# Fitting a minibinder to a thioredoxin domain

A tyrosine, set in a loop between a proline and a cysteine, marks this site on a thioredoxin domain-containing protein from Chitinophagaceae. The starting design is a helical minibinder of 66 residues. Every structure and binding effect described here comes from computation, and none has been measured in a laboratory.

Target: MGCNDHLAKLKTGKEGQVLPRVNLLLMDSTTQINTSNIPIGKPIVIFLFSPYCPYCQAQTREIIDKQAELSEIRFYMVSAFPISTLKEYYKMFNLEKYPNITVAQDKQGFFRTYLNPPGFPYQAIYGRDKKLLYAFLGIVKLDNIKDFISQ

Starting binder: NEEKAFKAFKKLVKKMKKRGAFKKKTLLEAFRLAMFVFESQVDEDVLYSEEAQAKFKKIFAEEWNK

Predicted starting complex, target first:
């Protein structure tokens, strides 16, 4: 189910729960961050992706192209793929340019186990209070993301 | 079983090349397409192995140059 431009809203059983504490490895291959240290006050999108998936690439392009409208959203693009593979993706989209986009390795696959995505791209949208609002399978268009965080 | 996955990947790459799936693509673009098609056919723990990824790249490059 990786190739789908139709938005599918999912029931995770985690709605209303706080963003779990997860150690993530950044694209310098040395810096680790913990999601508990992400400040409240801005919506957080956990974007689970496969670097080989063309729909993930399309979703990434949408986010990049619309950055002026998304600057108040913290995007965390997370994958369990090897760091070398993720770095290739990071460079391909020049993602270093975007201060509100973090690309990180979840080597232990915590989010995959916790959210149990049926495929990619997958978006878990957390509110300003770091509580889970929505989860979606498939490409989520900019207007839909903005609508979800305004609720 | 990584060895079974490597054999299956090689077979897939040969099939895709014969069908013209890589026409007008760079080596890297073609490799990404092959991996995308393949990832639904292999256990995730093989996909997440650094060593396996290196081997998939090597297999693809060898088939690409034939």
């Amino acid at each position: 189910m990786g190739c789908n431009d139709h938005l599918a809203k999912l029931k995770t059983g985690k709605e209303g729960q706080v963003l779990p504490r997860v150690n993530l490895l950044l694209m310098d291959s040395t810096t680790q961050i913990n999601t508990s240290n992400i400040p409240i006050g801005k919506p957080i999108v956990i974007f689970l992706f496969s670097p080989y998936c063309p729909y993930c690439q399309a979703q990434t392009r949408e986010i990049i192209d619309k950055q002026a409208e998304l600057s108040e959203i913290r995007f965390y693009m997370v994958s369990a793929f090897p760091i070398s593979t993720l770095k290739e993706y990071y460079k391909m989209f020049n993602l270093e340019k975007y201060p509100n986009i973090t690309v990180a390795q979840d080597k232990q696959g915590f989010f995959r186990t916790y959210l149990n995505p049926p495929g990619f791209p997958y978006q878990a949208i957390y509110g300003r209070d770091k509580k889970l609002l929505y989860a979606f399978l498939g490409i989520v268009k900019l207007d839909n993301i903005k609508d979800f965080i305004s609720q | 079983n990584e060895e079974k996955a490597f054999k299956a990947f090689k077979k897939l790459v040969k099939k895709m090349k014969k069908r013209g799936a890589f026409k007008k693509k760079t080596l890297l673009e073609a490799f990404r397409l092959a991996m995308f098609v393949f990832e639904s056919q292999v256990d995730e723990d093989v996909l997440y192995s650094e060593e396996a990824q290196a081997k998939f790249k090597k297999i693809f490059a060898e088939e690409w140059n034939k």

That tyrosine is the target's Tyr52. The binder meets it with Phe31, Arg32, Met35 and Phe36 of helix 2 and Gln53 of helix 4, while helix 3 lies by the target's Phe81 and Arg112. Each mutant is made from, and compared with, the best design so far, called the working design.

## The Tyr52 and Phe81 loops

The binder's Gln53 rests against target Tyr52 and Pro82 and hydrogen-bonds to the tyrosine. Were the binder to carry p.Gln53Met, how would it fare?

Likely on par with the working design, which stays unchanged. Methionine touches target Tyr52 and Phe81 without the hydrogen bond. Elsewhere, binder Asp45 gains a salt bridge to target Arg112, and binder Phe36 leaves Tyr52. The gains and losses may cancel.

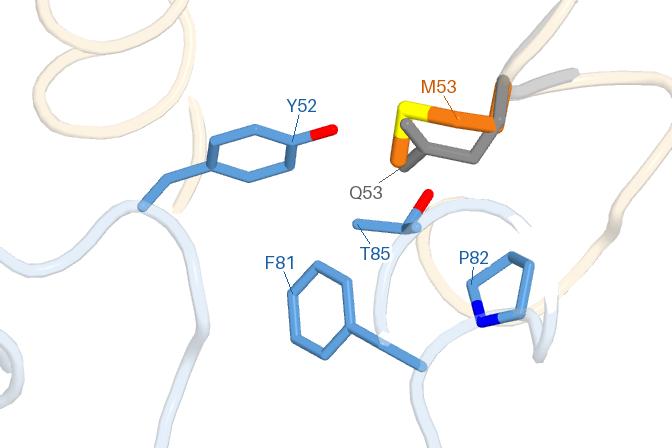
The p.Gln53Met site, with the old side chain gray, the new one orange, and target Tyr52, Phe81 and Pro82 blue. Dashes in these pictures mark polar contacts in a single prediction; some don't hold up in repeat predictions, and the text doesn't count them.

Leu47, in binder helix 3, leans on target Phe81. What is the expected affinity change for p.Leu47Val?

A large decrease, so leucine stays. The mutant cannot be placed reliably on the target, leaving no contacts to interpret. Valine is shorter and branches close to the backbone, which may cost both reach and helix stability.

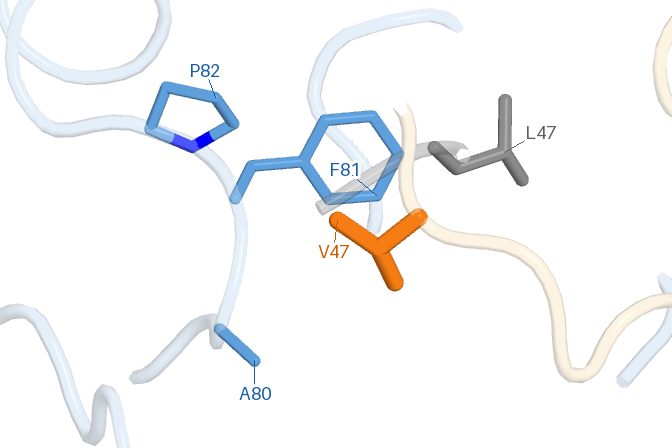
The p.Leu47Val substitution beside target Ala80, Phe81 and Pro82.

Phe31, in binder helix 2, lies against target Tyr52. How does p.Phe31Arg change affinity?

It is predicted to raise it, and the mutant becomes the working design. Arg31 gives up the tyrosine for a salt bridge with target Glu88, which loses its bridge to binder Lys57. The binder's Leu28 now touches Glu88, and its Arg32 both pairs with Glu88 and hydrogen-bonds to the backbone of target Pro51. Positive charge here plausibly ties helix 2 to the acidic side chain.

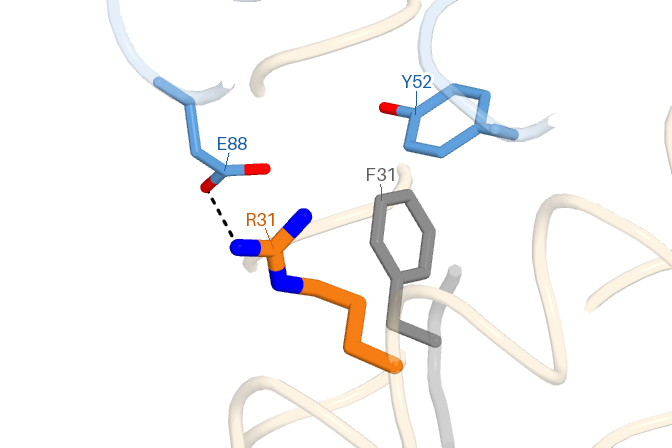
The p.Phe31Arg substitution with target Tyr52 and Glu88.

Further along helix 2, binder Glu39 hydrogen-bonds to target Ser50. How would a binder carrying p.Glu39Asn compare with the working design?

Likely far worse, and Glu39 is retained. No dependable bound arrangement emerges. Asparagine is shorter, uncharged and less comfortable in a helix, so the loss cannot be assigned to the hydrogen bond alone.

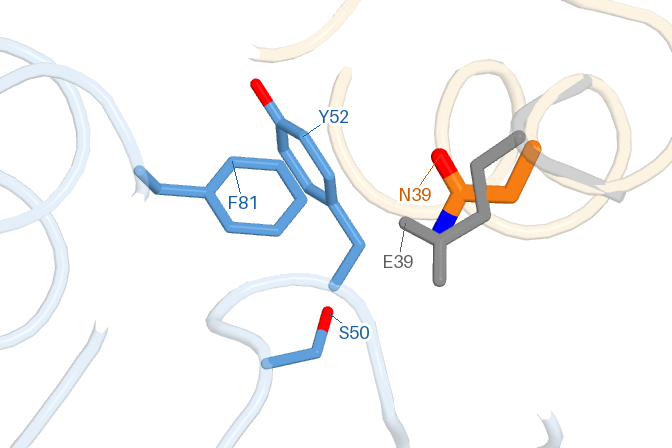
The p.Glu39Asn substitution near target Ser50, Tyr52 and Phe81.

Leu27, also in binder helix 2, makes no lasting contact with the target. What change in affinity is expected from p.Leu27Glu?

An increase, and the substitution is carried forward. Glu27 has no steady target partner either. Binder Glu39 loses its bond to target Ser50, and binder Tyr48 parts from target Ala80, so the contacts do not explain the gain. One possibility is that a negative charge steadies this lysine-rich part of the binder.

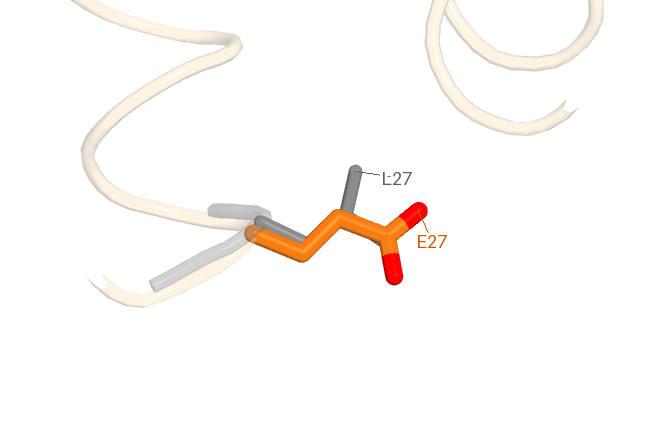
The p.Leu27Glu substitution, with no target residue near enough to draw.

Binder Leu47 now only grazes target Phe81 and Pro82. What does p.Leu47Tyr do to affinity?

Predicted affinity falls sharply, and leucine remains. Tyrosine contacts the target's Ala80, Phe81 and Arg112, hydrogen-bonding to the last, while binder Asp45 bonds to the backbone of target Met1 and pairs with Arg112. However, binder Glu44 loses its Arg112 bridge and binder Tyr48 leaves Phe81. The large ring may gain its contacts by displacing its neighbours.

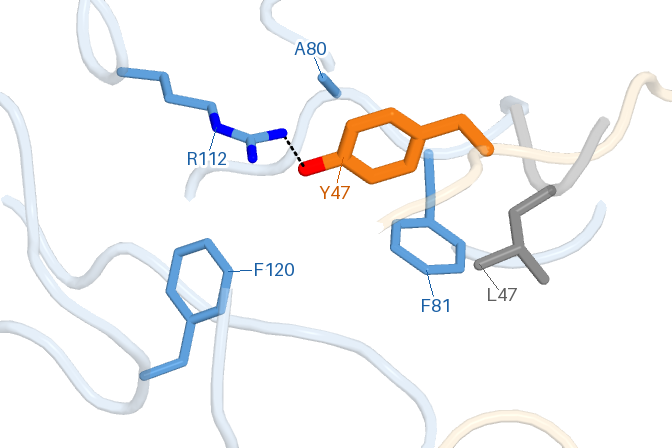
The p.Leu47Tyr substitution among target Ala80, Phe81, Arg112 and Phe120.

## The Glu88 helix, Arg112 and the Cys53 loop

Arg32, in binder helix 2, touches target Tyr52 and Met92, bonds to the Pro51 backbone and forms a salt bridge with Glu88. Were the binder to carry p.Arg32Asn, how would it fare?

Likely worse, so the mutant is set aside. Asparagine keeps only the Tyr52 contact. Binder Lys57 regains target Glu88, but binder Leu28 loses it. A short polar side chain probably cannot span the gap between the target's loop and helix.

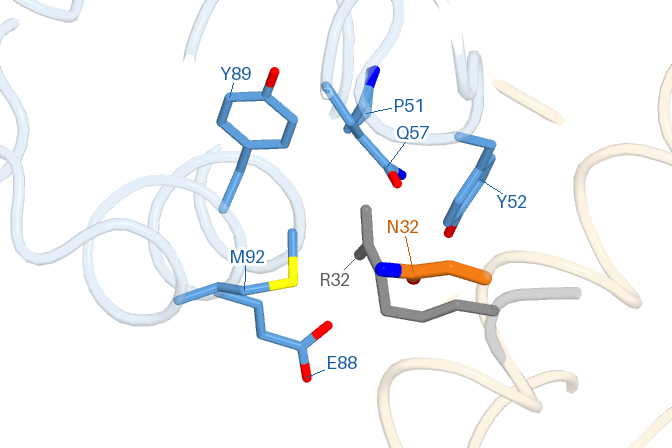
The p.Arg32Asn substitution with target Pro51, Tyr52, Glu88 and Met92.

Binder Arg32 therefore still holds its polar links to target Pro51 and Glu88 and lies against Tyr52 and Met92. What is the expected affinity change for p.Arg32Phe?

An increase, and Phe32 joins the working design. Its ring nestles among the target's Pro51, Tyr52, Glu88, Tyr89 and Met92, while binder Lys57 recovers its bridge to Glu88. Filling this largely nonpolar hollow appears to be worth more than arginine's polar bonds.

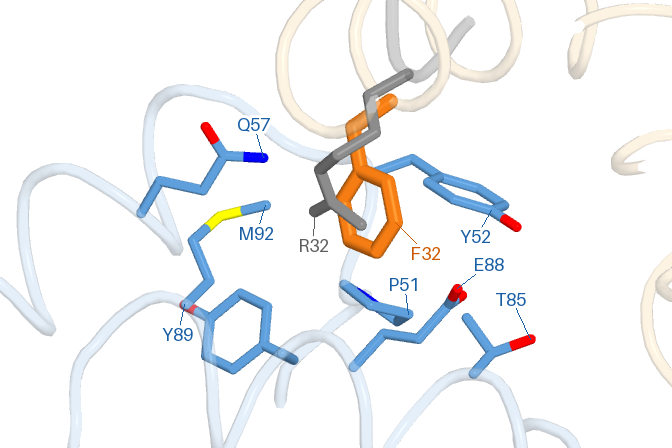
The p.Arg32Phe substitution with target Pro51, Tyr52, Glu88, Tyr89 and Met92.

Glu44, in binder helix 3, forms a salt bridge with target Arg112. How does p.Glu44Leu change affinity?

It is predicted to leave it about the same, so Glu44 stays. Leucine finds no steady partner, and binder Tyr48 trades a hydrogen bond to Arg112 for contact with target Ala80. The bridge may contribute little, as is common when water competes for both charges.

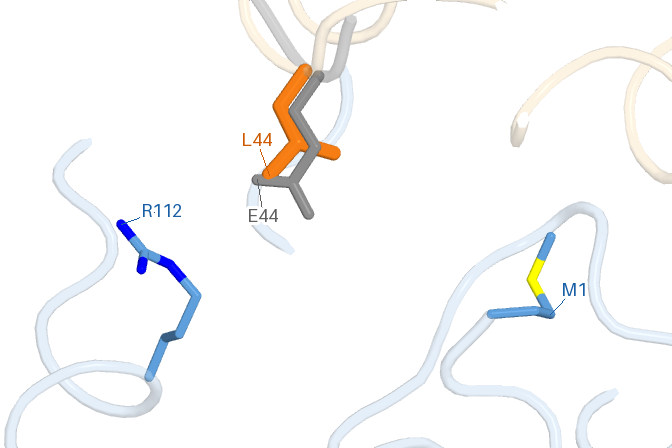
The p.Glu44Leu substitution near target Met1 and Arg112.

Binder Phe32 contacts target Pro51, Tyr52, Glu88, Tyr89 and Met92. How would p.Phe32Leu fare against the working design?

Likely worse, and phenylalanine is kept. Leucine reaches only Tyr52 and Met92, and binder Gln53 no longer rests against Tyr52. Being hydrophobic seems insufficient here without the breadth of the ring.

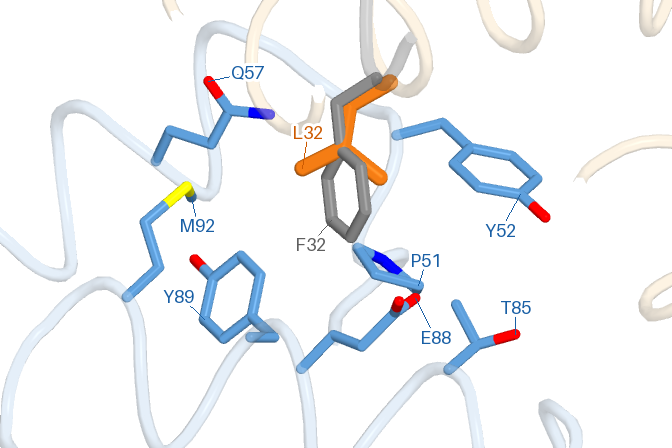
The p.Phe32Leu substitution beside target Pro51, Tyr52, Tyr89 and Met92.

A turn along helix 2, binder Phe36 covers target Cys3, Tyr52, Cys53 and Pro54. What affinity change is expected for p.Phe36His?

None to speak of, and Phe36 remains. Histidine keeps Tyr52 and Pro54, loses the cysteines and adds a hydrogen bond to the Tyr52 backbone. That bond may offset the reduced packing.

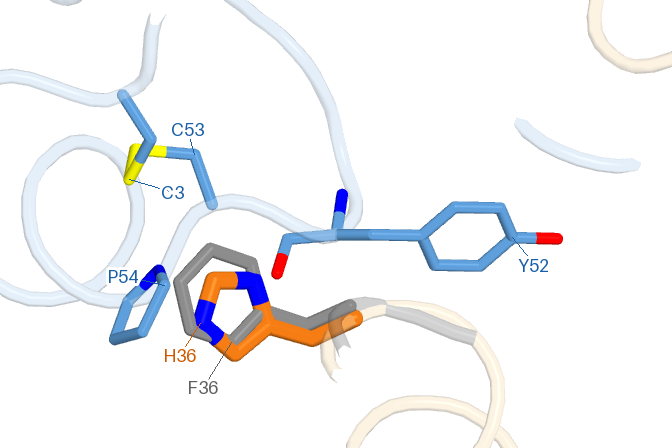
The p.Phe36His substitution with target Cys3, Tyr52, Cys53 and Pro54.

Back in helix 3, binder Glu44 still pairs with target Arg112. What does p.Glu44Asn do to affinity?

Computed affinity hardly moves, and the working design stands. Asparagine makes no persistent target contact, while binder Tyr48 picks up target Ala80. With both a polar and a nonpolar replacement tolerated, the salt bridge looks dispensable.

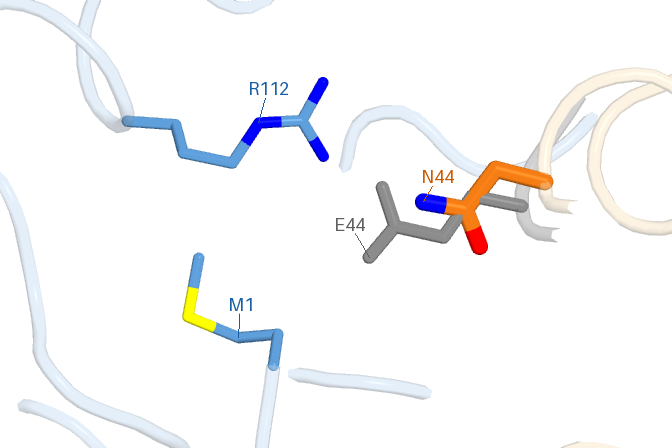
The p.Glu44Asn substitution beside target Met1 and Arg112.

The ring of binder Phe32 spans from target Pro51 and Tyr52 to Glu88, Tyr89 and Met92. Were the binder to carry p.Phe32Ser, how would it fare?

Likely far worse, so Phe32 stays. Serine loses all that packing. It hydrogen-bonds to target Gln57, and binder Glu39 regains target Ser50, but these bonds apparently cannot make up for a vacant hollow.

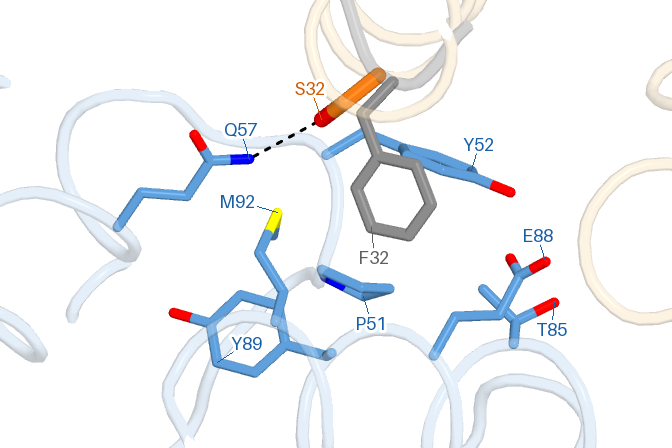
The p.Phe32Ser substitution with target Tyr52, Gln57, Tyr89 and Met92.

## The rim, by Ser84, Pro54 and Phe81

Glu50, in binder helix 4, touches target Pro82 and hydrogen-bonds to the backbone of Ile83 and Ser84 and to the Ser84 side chain. What is the expected affinity change for p.Glu50Met?

Little or none, and Glu50 is retained. Methionine keeps only the Pro82 contact. The glutamate's bonds may barely repay the cost of drawing its charge out of water.

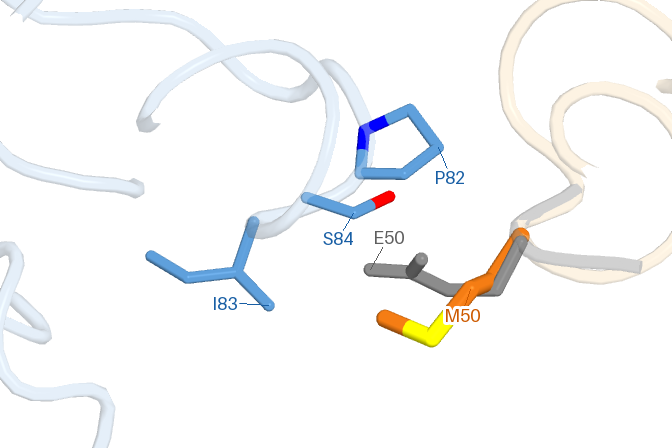
The p.Glu50Met substitution near target Pro82, Ile83 and Ser84.

Binder Phe36 lies across target Cys3, Tyr52, Cys53 and Pro54. How does p.Phe36Tyr change affinity?

Modelled affinity is essentially unchanged, so phenylalanine stays. Tyrosine touches the same residues, suggesting that the ring does the work and the hydroxyl adds little.

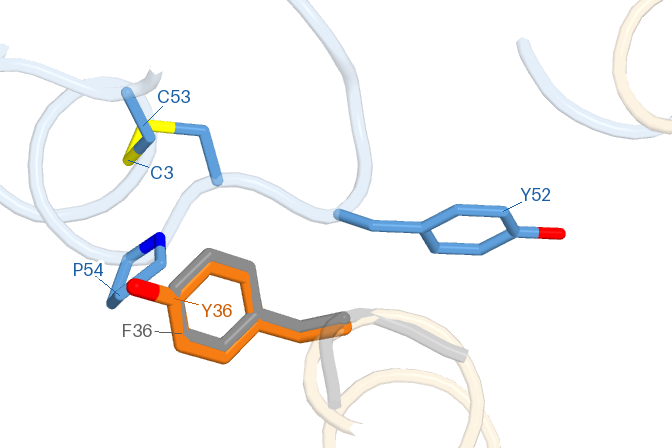
The p.Phe36Tyr substitution beside target Cys3, Tyr52, Cys53 and Pro54.

Tyr48, in binder helix 3, rests on target Phe81 and hydrogen-bonds to Arg112. How would a binder with p.Tyr48Leu compare?

Likely on par with the working design, which keeps Tyr48. Leucine preserves the Phe81 contact without the hydrogen bond, so nonpolar packing may be enough here.

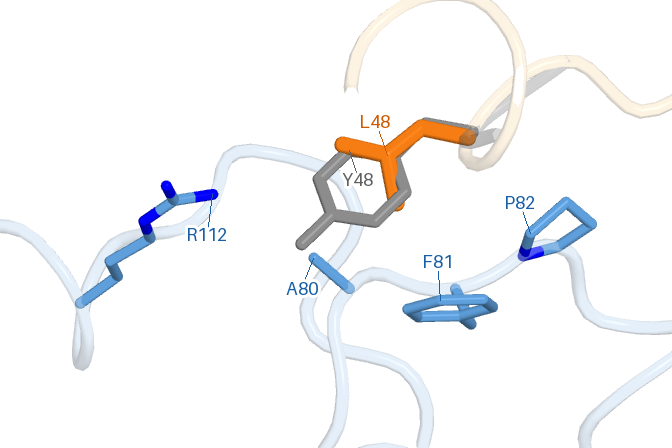
The p.Tyr48Leu substitution with target Ala80, Phe81, Pro82 and Arg112.

## The whole interface

The best design carries p.Leu27Glu, p.Phe31Arg and p.Arg32Phe. It is predicted to bind far better than the starting binder, and its interface is modelled with confidence.

Final binder: NEEKAFKAFKKLVKKMKKRGAFKKKTELEARFLAMFVFESQVDEDVLYSEEAQAKFKKIFAEEWNK

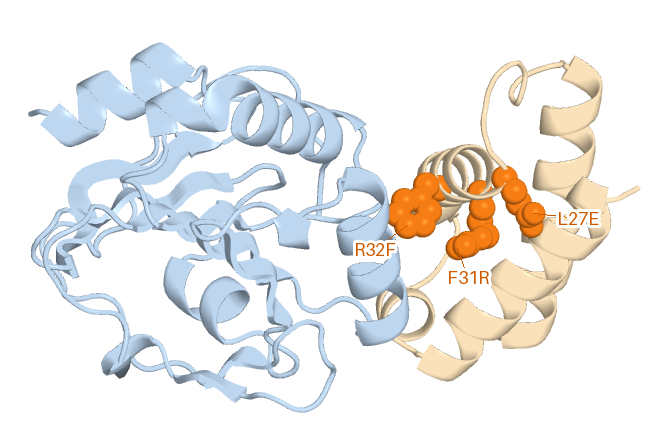
The final complex, with the target pale blue, the binder pale orange and the side chains that differ from the start as orange spheres.

The predictions favor a binder anchored by helix 2 between the target's Tyr52 loop and Glu88 helix. Binder position 32 shows the clearest preference: a broad aromatic ring does better than arginine, asparagine or leucine, and far better than serine. At position 31, arginine facing target Glu88 is favored over phenylalanine. Position 36 accepts phenylalanine, tyrosine or histidine, though only rings were tried. Off the interface, glutamate is favored over leucine at position 27, for uncertain reasons. The binder's Leu28, Met35 and Lys57 also contact the target, but were never varied.

Around the rim, binder positions 44, 48, 50 and 53 can each lose their polar bonds with little predicted cost. The changes to avoid are shrinking Phe32, replacing Leu47 with valine or tyrosine, and replacing Glu39 with asparagine. Neither Leu47 nor Glu39 has a firm target contact in the final model, so a binder residue that touches little is not necessarily free to change.